# Designing a minibinder against a cAMP-binding domain

The target is a cAMP-binding domain of CRP or of a regulatory subunit of cAMP-dependent protein kinases, from Alphaproteobacteria.

Target sequence: MSDSLARKTQPQLDESLLVHLPPFSKLETRQIRAILDQATTRRIEEGAAIFDEGAPAERFYLLLDGYVRVVRLSPTGERITALHIPPGQLLGIARALGRTDYPATAVAAAESIVLSWPTRLWDSFVAEYEGFSTETYAVVGQRLEEMSERIMELATQHVEQRVANSLLRLINQTGRKVAGGIEIDFPITRQDLSEMTGTTLHTVSRLLSGWEKQGLVKSQRKRIMVCDAHALVVLSQP

Starting binder: MSREKRILYYLSDDLEYWELHHNERKAYKAYLRQLAYMQKEGDNSGKARRKLERALRELKKAKRELDEYADRKLAEAES

Nothing here is measured; all structures and outcomes are computed predictions.

## 1. Positions 17, 31 and 59

With the starting binder as the parent sequence, is changing Tyr17 to Asn, Tyr31 to Thr and Leu59 to Val favourable or unfavourable for binding?

Strongly unfavourable, the prediction says, so the parent sequence stays. In the parent, Tyr31 lies against target Leu13 and Leu17 and hydrogen-bonds to the backbone of target Asp14. Binder Leu59 also meets Leu17, while binder Tyr17 only grazes target Asn172. The new design cannot be placed reliably on the target. Shorter side chains may leave the target leucines uncovered, but no single replacement can be blamed.

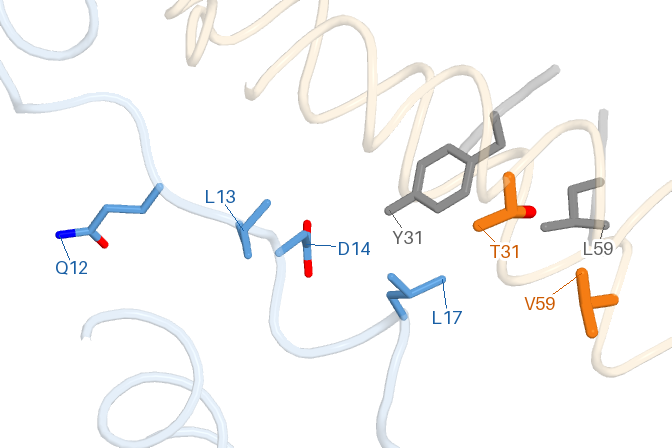
Binder Tyr31 to Thr and Leu59 to Val near target Leu13, Asp14 and Leu17, with old side chains gray, new ones orange and target residues blue. The close-ups each come from a single predicted structure, whose polar contacts are dashed; the discussion ignores those that don't recur across predictions.

## 2. Position 58

Is binder Glu58 to Arg a gain-of-affinity replacement?

No, predicted affinity is essentially unchanged, and the replacement is not kept. This third-helix position makes no lasting contact with the target before or after, which probably explains why reversing its charge matters so little.

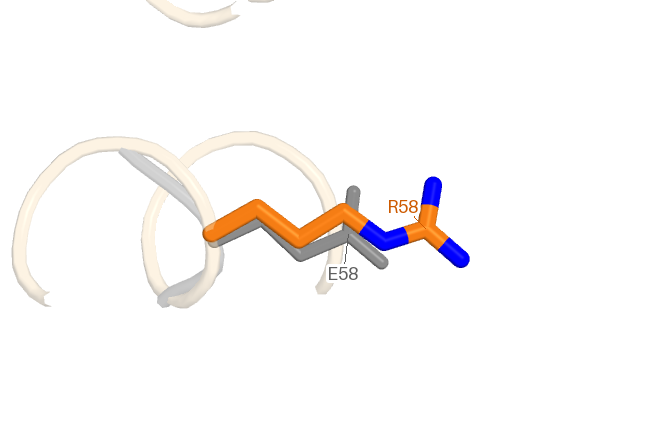
Binder Glu58 to Arg, with no target residue near enough to draw.

## 3. Positions 5, 9 and 32

How does a design with Lys5 to Ser, Tyr9 to Ser and Leu32 to Tyr fare compared with the parent sequence?

It is predicted to fare far worse and is set aside. In the parent's first helix, Lys5 hydrogen-bonds to target Asn165, Ser236 and Gln237, and Tyr9 rests on target His230 and Val233. In its second helix, Leu32 sits against target Leu64 and Ile113. Two parts of the interface change at once and no dependable complex emerges, so the cause remains open.

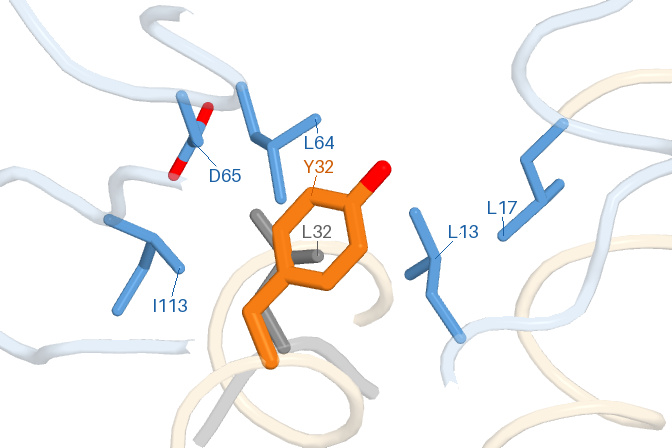
Binder Leu32 to Tyr near target Leu13, Leu17, Leu64 and Ile113.

## 4. Positions 4, 25 and 35

Does changing binder Glu4 to Leu, Arg25 to Lys and Leu35 to Ser help or hinder binding?

It hinders predicted binding, and the parent sequence stands. Binder Leu4 keeps the contact with target Asn172 and also reaches Leu168 and Arg169. However, binder Lys25, though still positive, loses the salt bridge to target Asp65, and the small, polar Ser35 gives up leucine's contacts with target Pro11, Gln12, Leu13 and Thr41. These second-helix losses plausibly outweigh any gain.

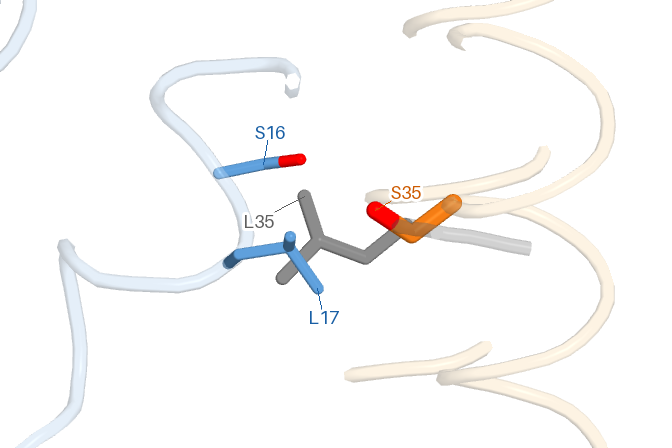
Binder Leu35 to Ser near target Ser16 and Leu17, with the old binder laid onto the new pose.

## 5. Positions 4, 9 and 40

Does the binder gain affinity from Glu4 to Leu, Tyr9 to Phe and Lys40 to Glu?

Yes, predicted affinity improves, and all three replacements enter the parent sequence. Binder Leu4 touches target Asn172, as glutamate does. Binder Phe9 retains the contacts with target His230 and Val233 and adds a hydrogen bond from its own backbone to His230. Where binder Lys40 has no stable partner, Glu40 hydrogen-bonds to the backbone of target Arg43. A carboxylate can accept a bond from a backbone amide and may suit a neighbouring arginine better than lysine does, but the credit belongs to the set.

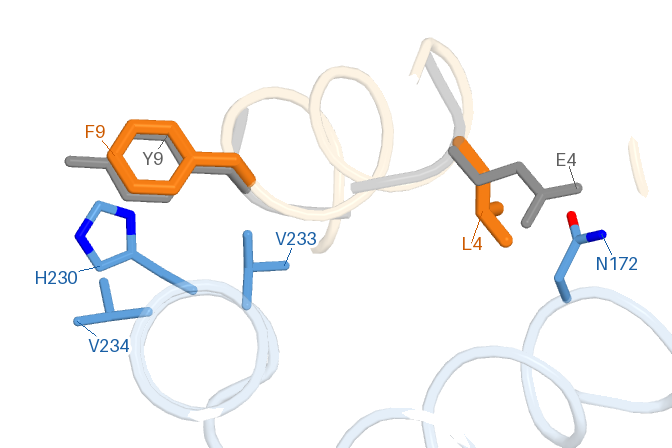
Binder Tyr9 to Phe and Glu4 to Leu with target Asn172, His230, Val233 and Val234.

## 6. Positions 29, 44 and 59

How does a design carrying Lys29 to Tyr, Asn44 to Trp and Leu59 to Tyr compare with the parent sequence?

It fares worse in the prediction and is dropped. Binder Lys29 forms salt bridges with target Asp65 and Glu111, whereas Tyr29 offers a hydrogen bond to Glu111 and contact with Glu111 and Ile113. In the binder loop, Trp44 leans on target Gln10 and Pro11, which asparagine only brushes. Binder Tyr59 stays against target Leu17, and binder Leu52 now reaches Pro11. The added packing may not repay the lost charge pairing, although the effects cannot be separated.

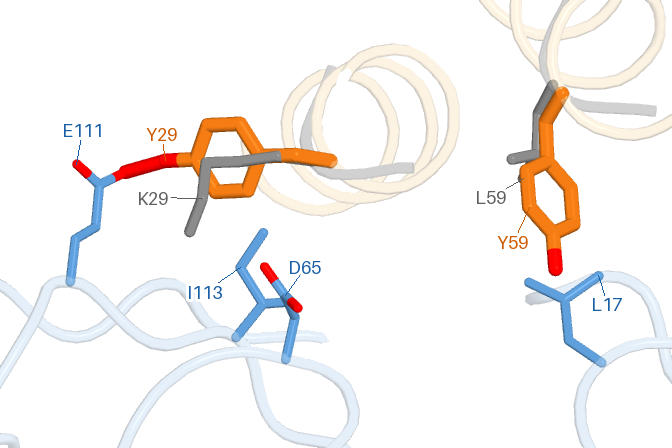
Binder Lys29 to Tyr and Leu59 to Tyr with target Leu17, Asp65, Glu111 and Ile113.

## 7. Position 31

Is binder Tyr31 to Lys favourable or unfavourable?

Very unfavourable for modelled binding, so tyrosine stays. Lysine still touches target Leu17 but loses Leu13 and the bond to the Asp14 backbone. The whole binder shifts: its Arg25 parts from target Asp65, its Lys29 from Glu111 and its Leu32 from Ile113. New contacts from binder Leu4 and Trp18 do not compensate. The tyrosine ring, broad and tipped with a hydroxyl, seems to help seat the whole second helix.

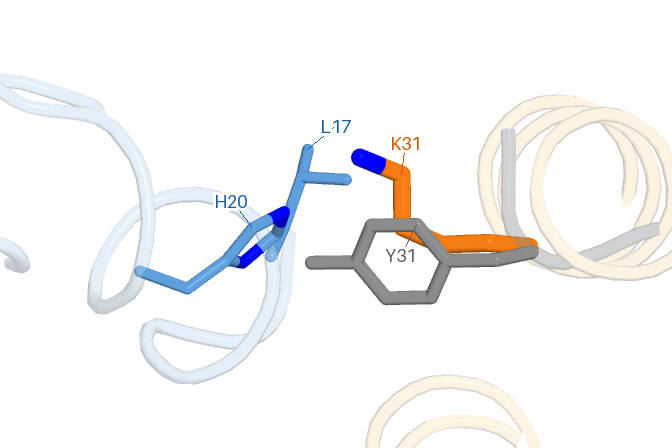
Binder Tyr31 to Lys near target Leu17 and His20, with the old binder laid onto the new pose.

## 8. Position 9

Does binder Phe9 to Asp raise affinity?

No, computed affinity stays about level, and the parent sequence keeps Phe9. Aspartate loses the contacts with target His230 and Val233, and binder Lys5 loses its hydrogen bond to target Gln237. The contacts alone do not explain the neutral outcome; apparently these ones contribute little.

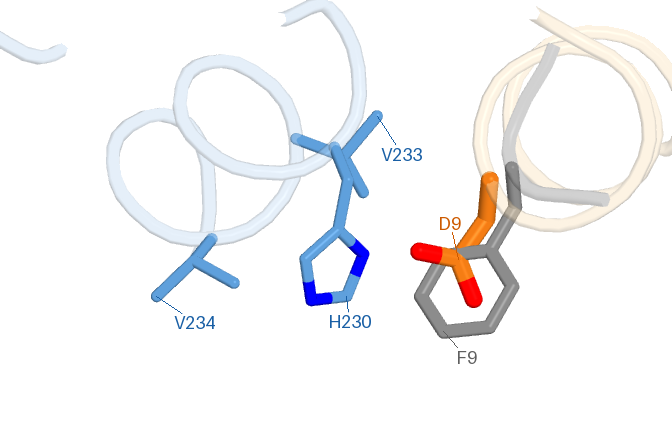
Binder Phe9 to Asp beside target His230, Val233 and Val234.

## 9. Position 31

How does the Tyr31 to Asn design fare against the parent sequence?

Far worse, by prediction, and it is discarded. No trustworthy placement of the binder emerges. Asparagine can form hydrogen bonds, but it is probably too short and polar to cover target Leu13 and Leu17 while reaching the Asp14 backbone. Like lysine and threonine, it lacks tyrosine's broad nonpolar face.

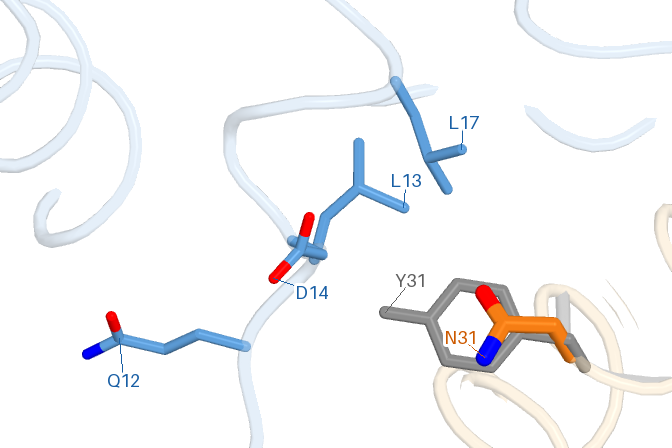
Binder Tyr31 to Asn near target Gln12, Leu13, Asp14 and Leu17.

## 10. Position 36

Is binder Ala36 to Asp good or bad for binding?

Very bad for predicted binding, so alanine remains. Its methyl group fits against Thr41 on a target strand, whereas aspartate only skims Thr41 and Arg43. Binder Gln39 gains a hydrogen bond to Thr41, and binder Arg33 is no longer close to the like-charged Arg43. Yet binder Lys29 loses target Glu111, and binder Glu40 loses the Arg43 backbone. The spot is probably too snug for a larger, charged group.

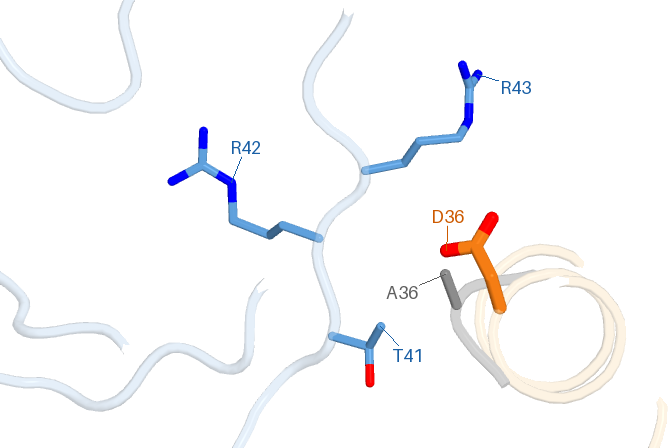
Binder Ala36 to Asp beside target Thr41, Arg42 and Arg43.

## 11. Positions 25, 32 and 39

Do Arg25 to His, Leu32 to Tyr and Gln39 to Thr together increase the binder's affinity?

No, they sharply reduce predicted affinity, and none is kept. In the parent, Arg25 pairs with target Asp65 and bonds to the Gln173 backbone, Leu32 meets target Leu64 and Ile113, and Gln39 bonds to the backbones of target Pro11 and Thr41. The new complex is too uncertain to interpret. Tyr32 also appears in design 3, which makes it a suspect without isolating it.

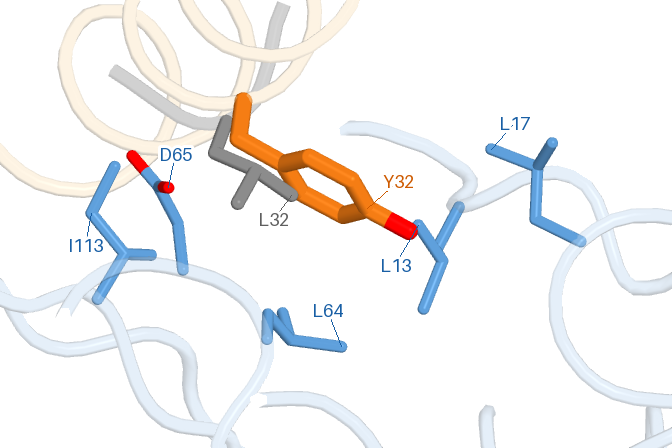
Binder Leu32 to Tyr with target Leu13, Leu17, Leu64, Asp65 and Ile113.

## 12. Position 44

How does the Asn44 to Tyr design compare with the parent sequence?

The two are predicted to fare about equally, so Asn44 stays. Tyrosine turns a glancing approach to target Thr9, Gln10 and Pro11 into firm contact with Pro11, and binder Arg49 now touches Thr9. Aromatic rings often stack well on proline, but this meeting of two loops seems to add little.

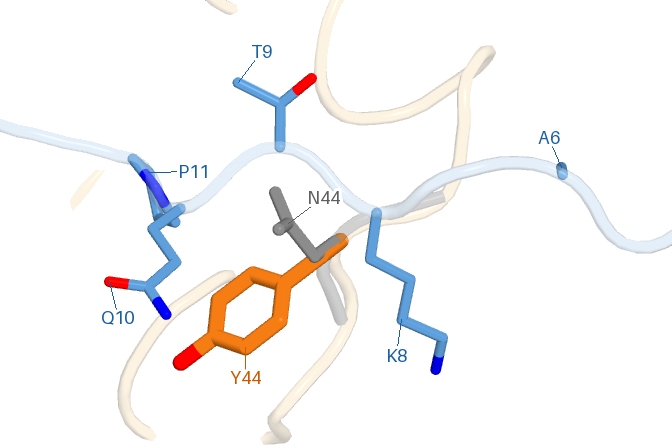
Binder Asn44 to Tyr near target Thr9, Gln10 and Pro11.

## 13. Position 32

Is binder Leu32 to Glu favourable or unfavourable for binding?

Highly unfavourable in the prediction, and leucine is retained. The design finds no convincing position on the target. Leucine lies against the nonpolar target Leu64 and Ile113, and a carboxylate there would probably have to shed water with no positive partner, close to the acidic target Asp65.

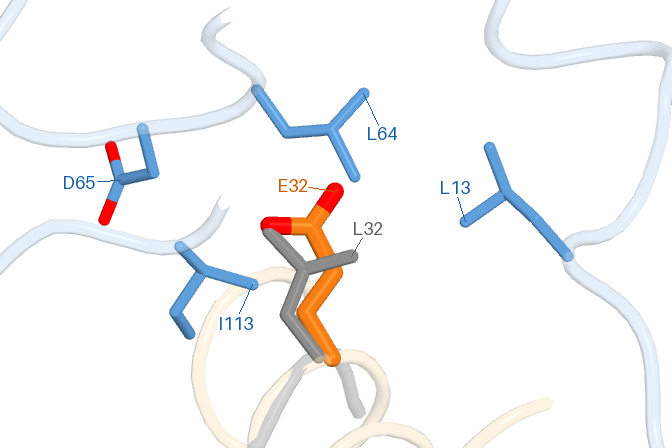
Binder Leu32 to Glu, laid onto the earlier design's pose, near target Leu13, Leu64, Asp65 and Ile113.

## 14. Position 32

Is binder Leu32 to Phe a gain-of-affinity replacement?

No, it greatly lowers expected affinity, and the parent sequence is unchanged. The ring reaches target Leu13 and Leu17 as well as Leu64 and Ile113, but its neighbours lose out. Binder Tyr28 no longer rests on Leu64, binder Tyr31 leaves Leu13, and binder Lys29 loses its salt bridge to target Glu111. Extra bulk probably crowds the helix. Taken with tyrosine and glutamate, this suggests that both leucine's size and its nonpolar character matter.

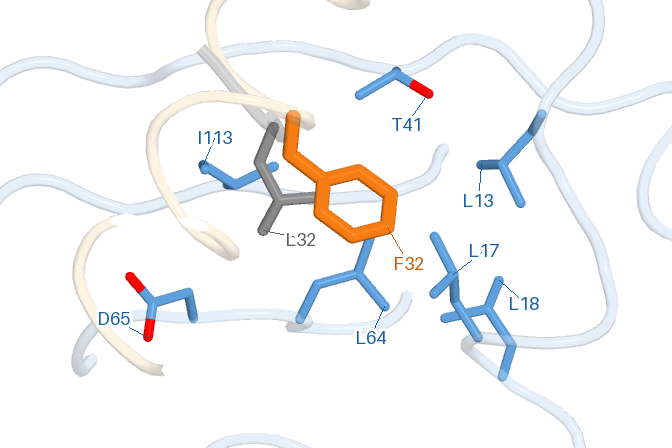
Binder Leu32 to Phe among target Leu13, Leu17, Leu64 and Ile113.

## 15. Position 39

How does the Gln39 to His design fare compared with the parent sequence?

It is predicted to fare better and becomes the parent sequence. Histidine preserves glutamine's hydrogen bonds to the backbones of target Pro11 and Thr41 and its contacts with Thr40 and Thr41, while also reaching target Gln10. Nearby, binder Asn44 bonds to target Thr9, and binder Leu52 meets Pro11 as binder Leu35 leaves it. The ring plausibly supplies similar hydrogen bonding on a broader, stiffer frame.

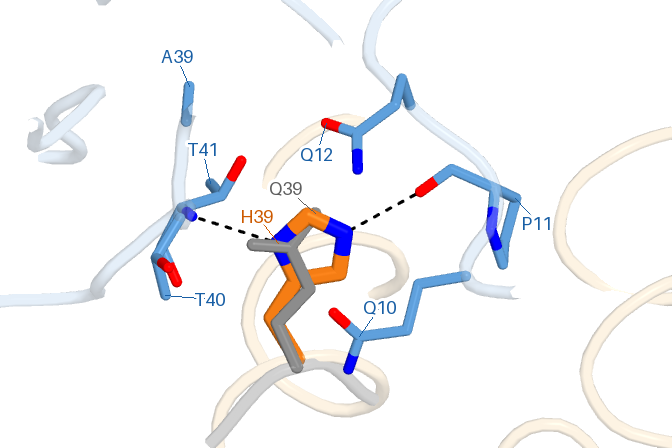
Binder Gln39 to His with target Gln10, Pro11, Thr40 and Thr41.

## What this target wants from a binder

Design 15 is the best of the series and is predicted to bind far better than the start. It carries Glu4 to Leu, Tyr9 to Phe, Gln39 to His and Lys40 to Glu.

Final binder: MSRLKRILFYLSDDLEYWELHHNERKAYKAYLRQLAYMHEEGDNSGKARRKLERALRELKKAKRELDEYADRKLAEAES

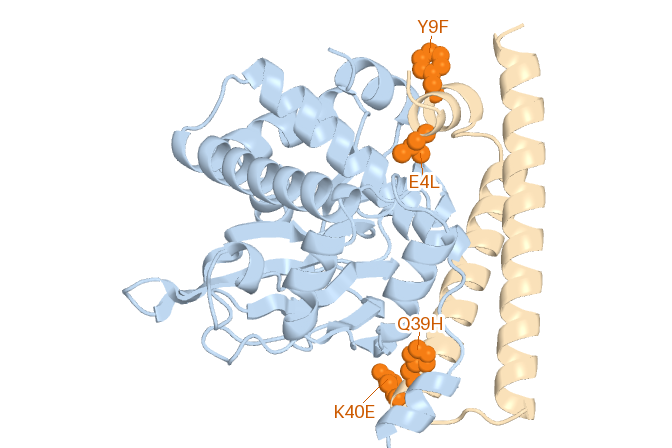
The whole final complex, with the target pale blue, the binder pale orange and side chains that differ from the start as orange spheres.

The predictions favour a closely fitted second helix: tyrosine at binder position 31 over target Leu13 and Leu17, leucine at 32 against target Leu64 and Ile113, and a small alanine at 36 against target Thr41. At 39 they prefer histidine, bridging the target backbone at Pro11 and Thr41.

Less certainly, because the evidence comes from combined replacements, they favour binder Arg25 and Lys29 facing target Asp65 and Glu111, a nonpolar leucine at 35, and binder Leu4, Phe9 and Glu40 as a set. Binder positions 9, 44 and 58 tolerate the single replacements tried. The predictions argue against losing the tyrosine at 31, placing an acid at 32 or 36, and putting an aromatic ring at 32, even one that touches more of the target.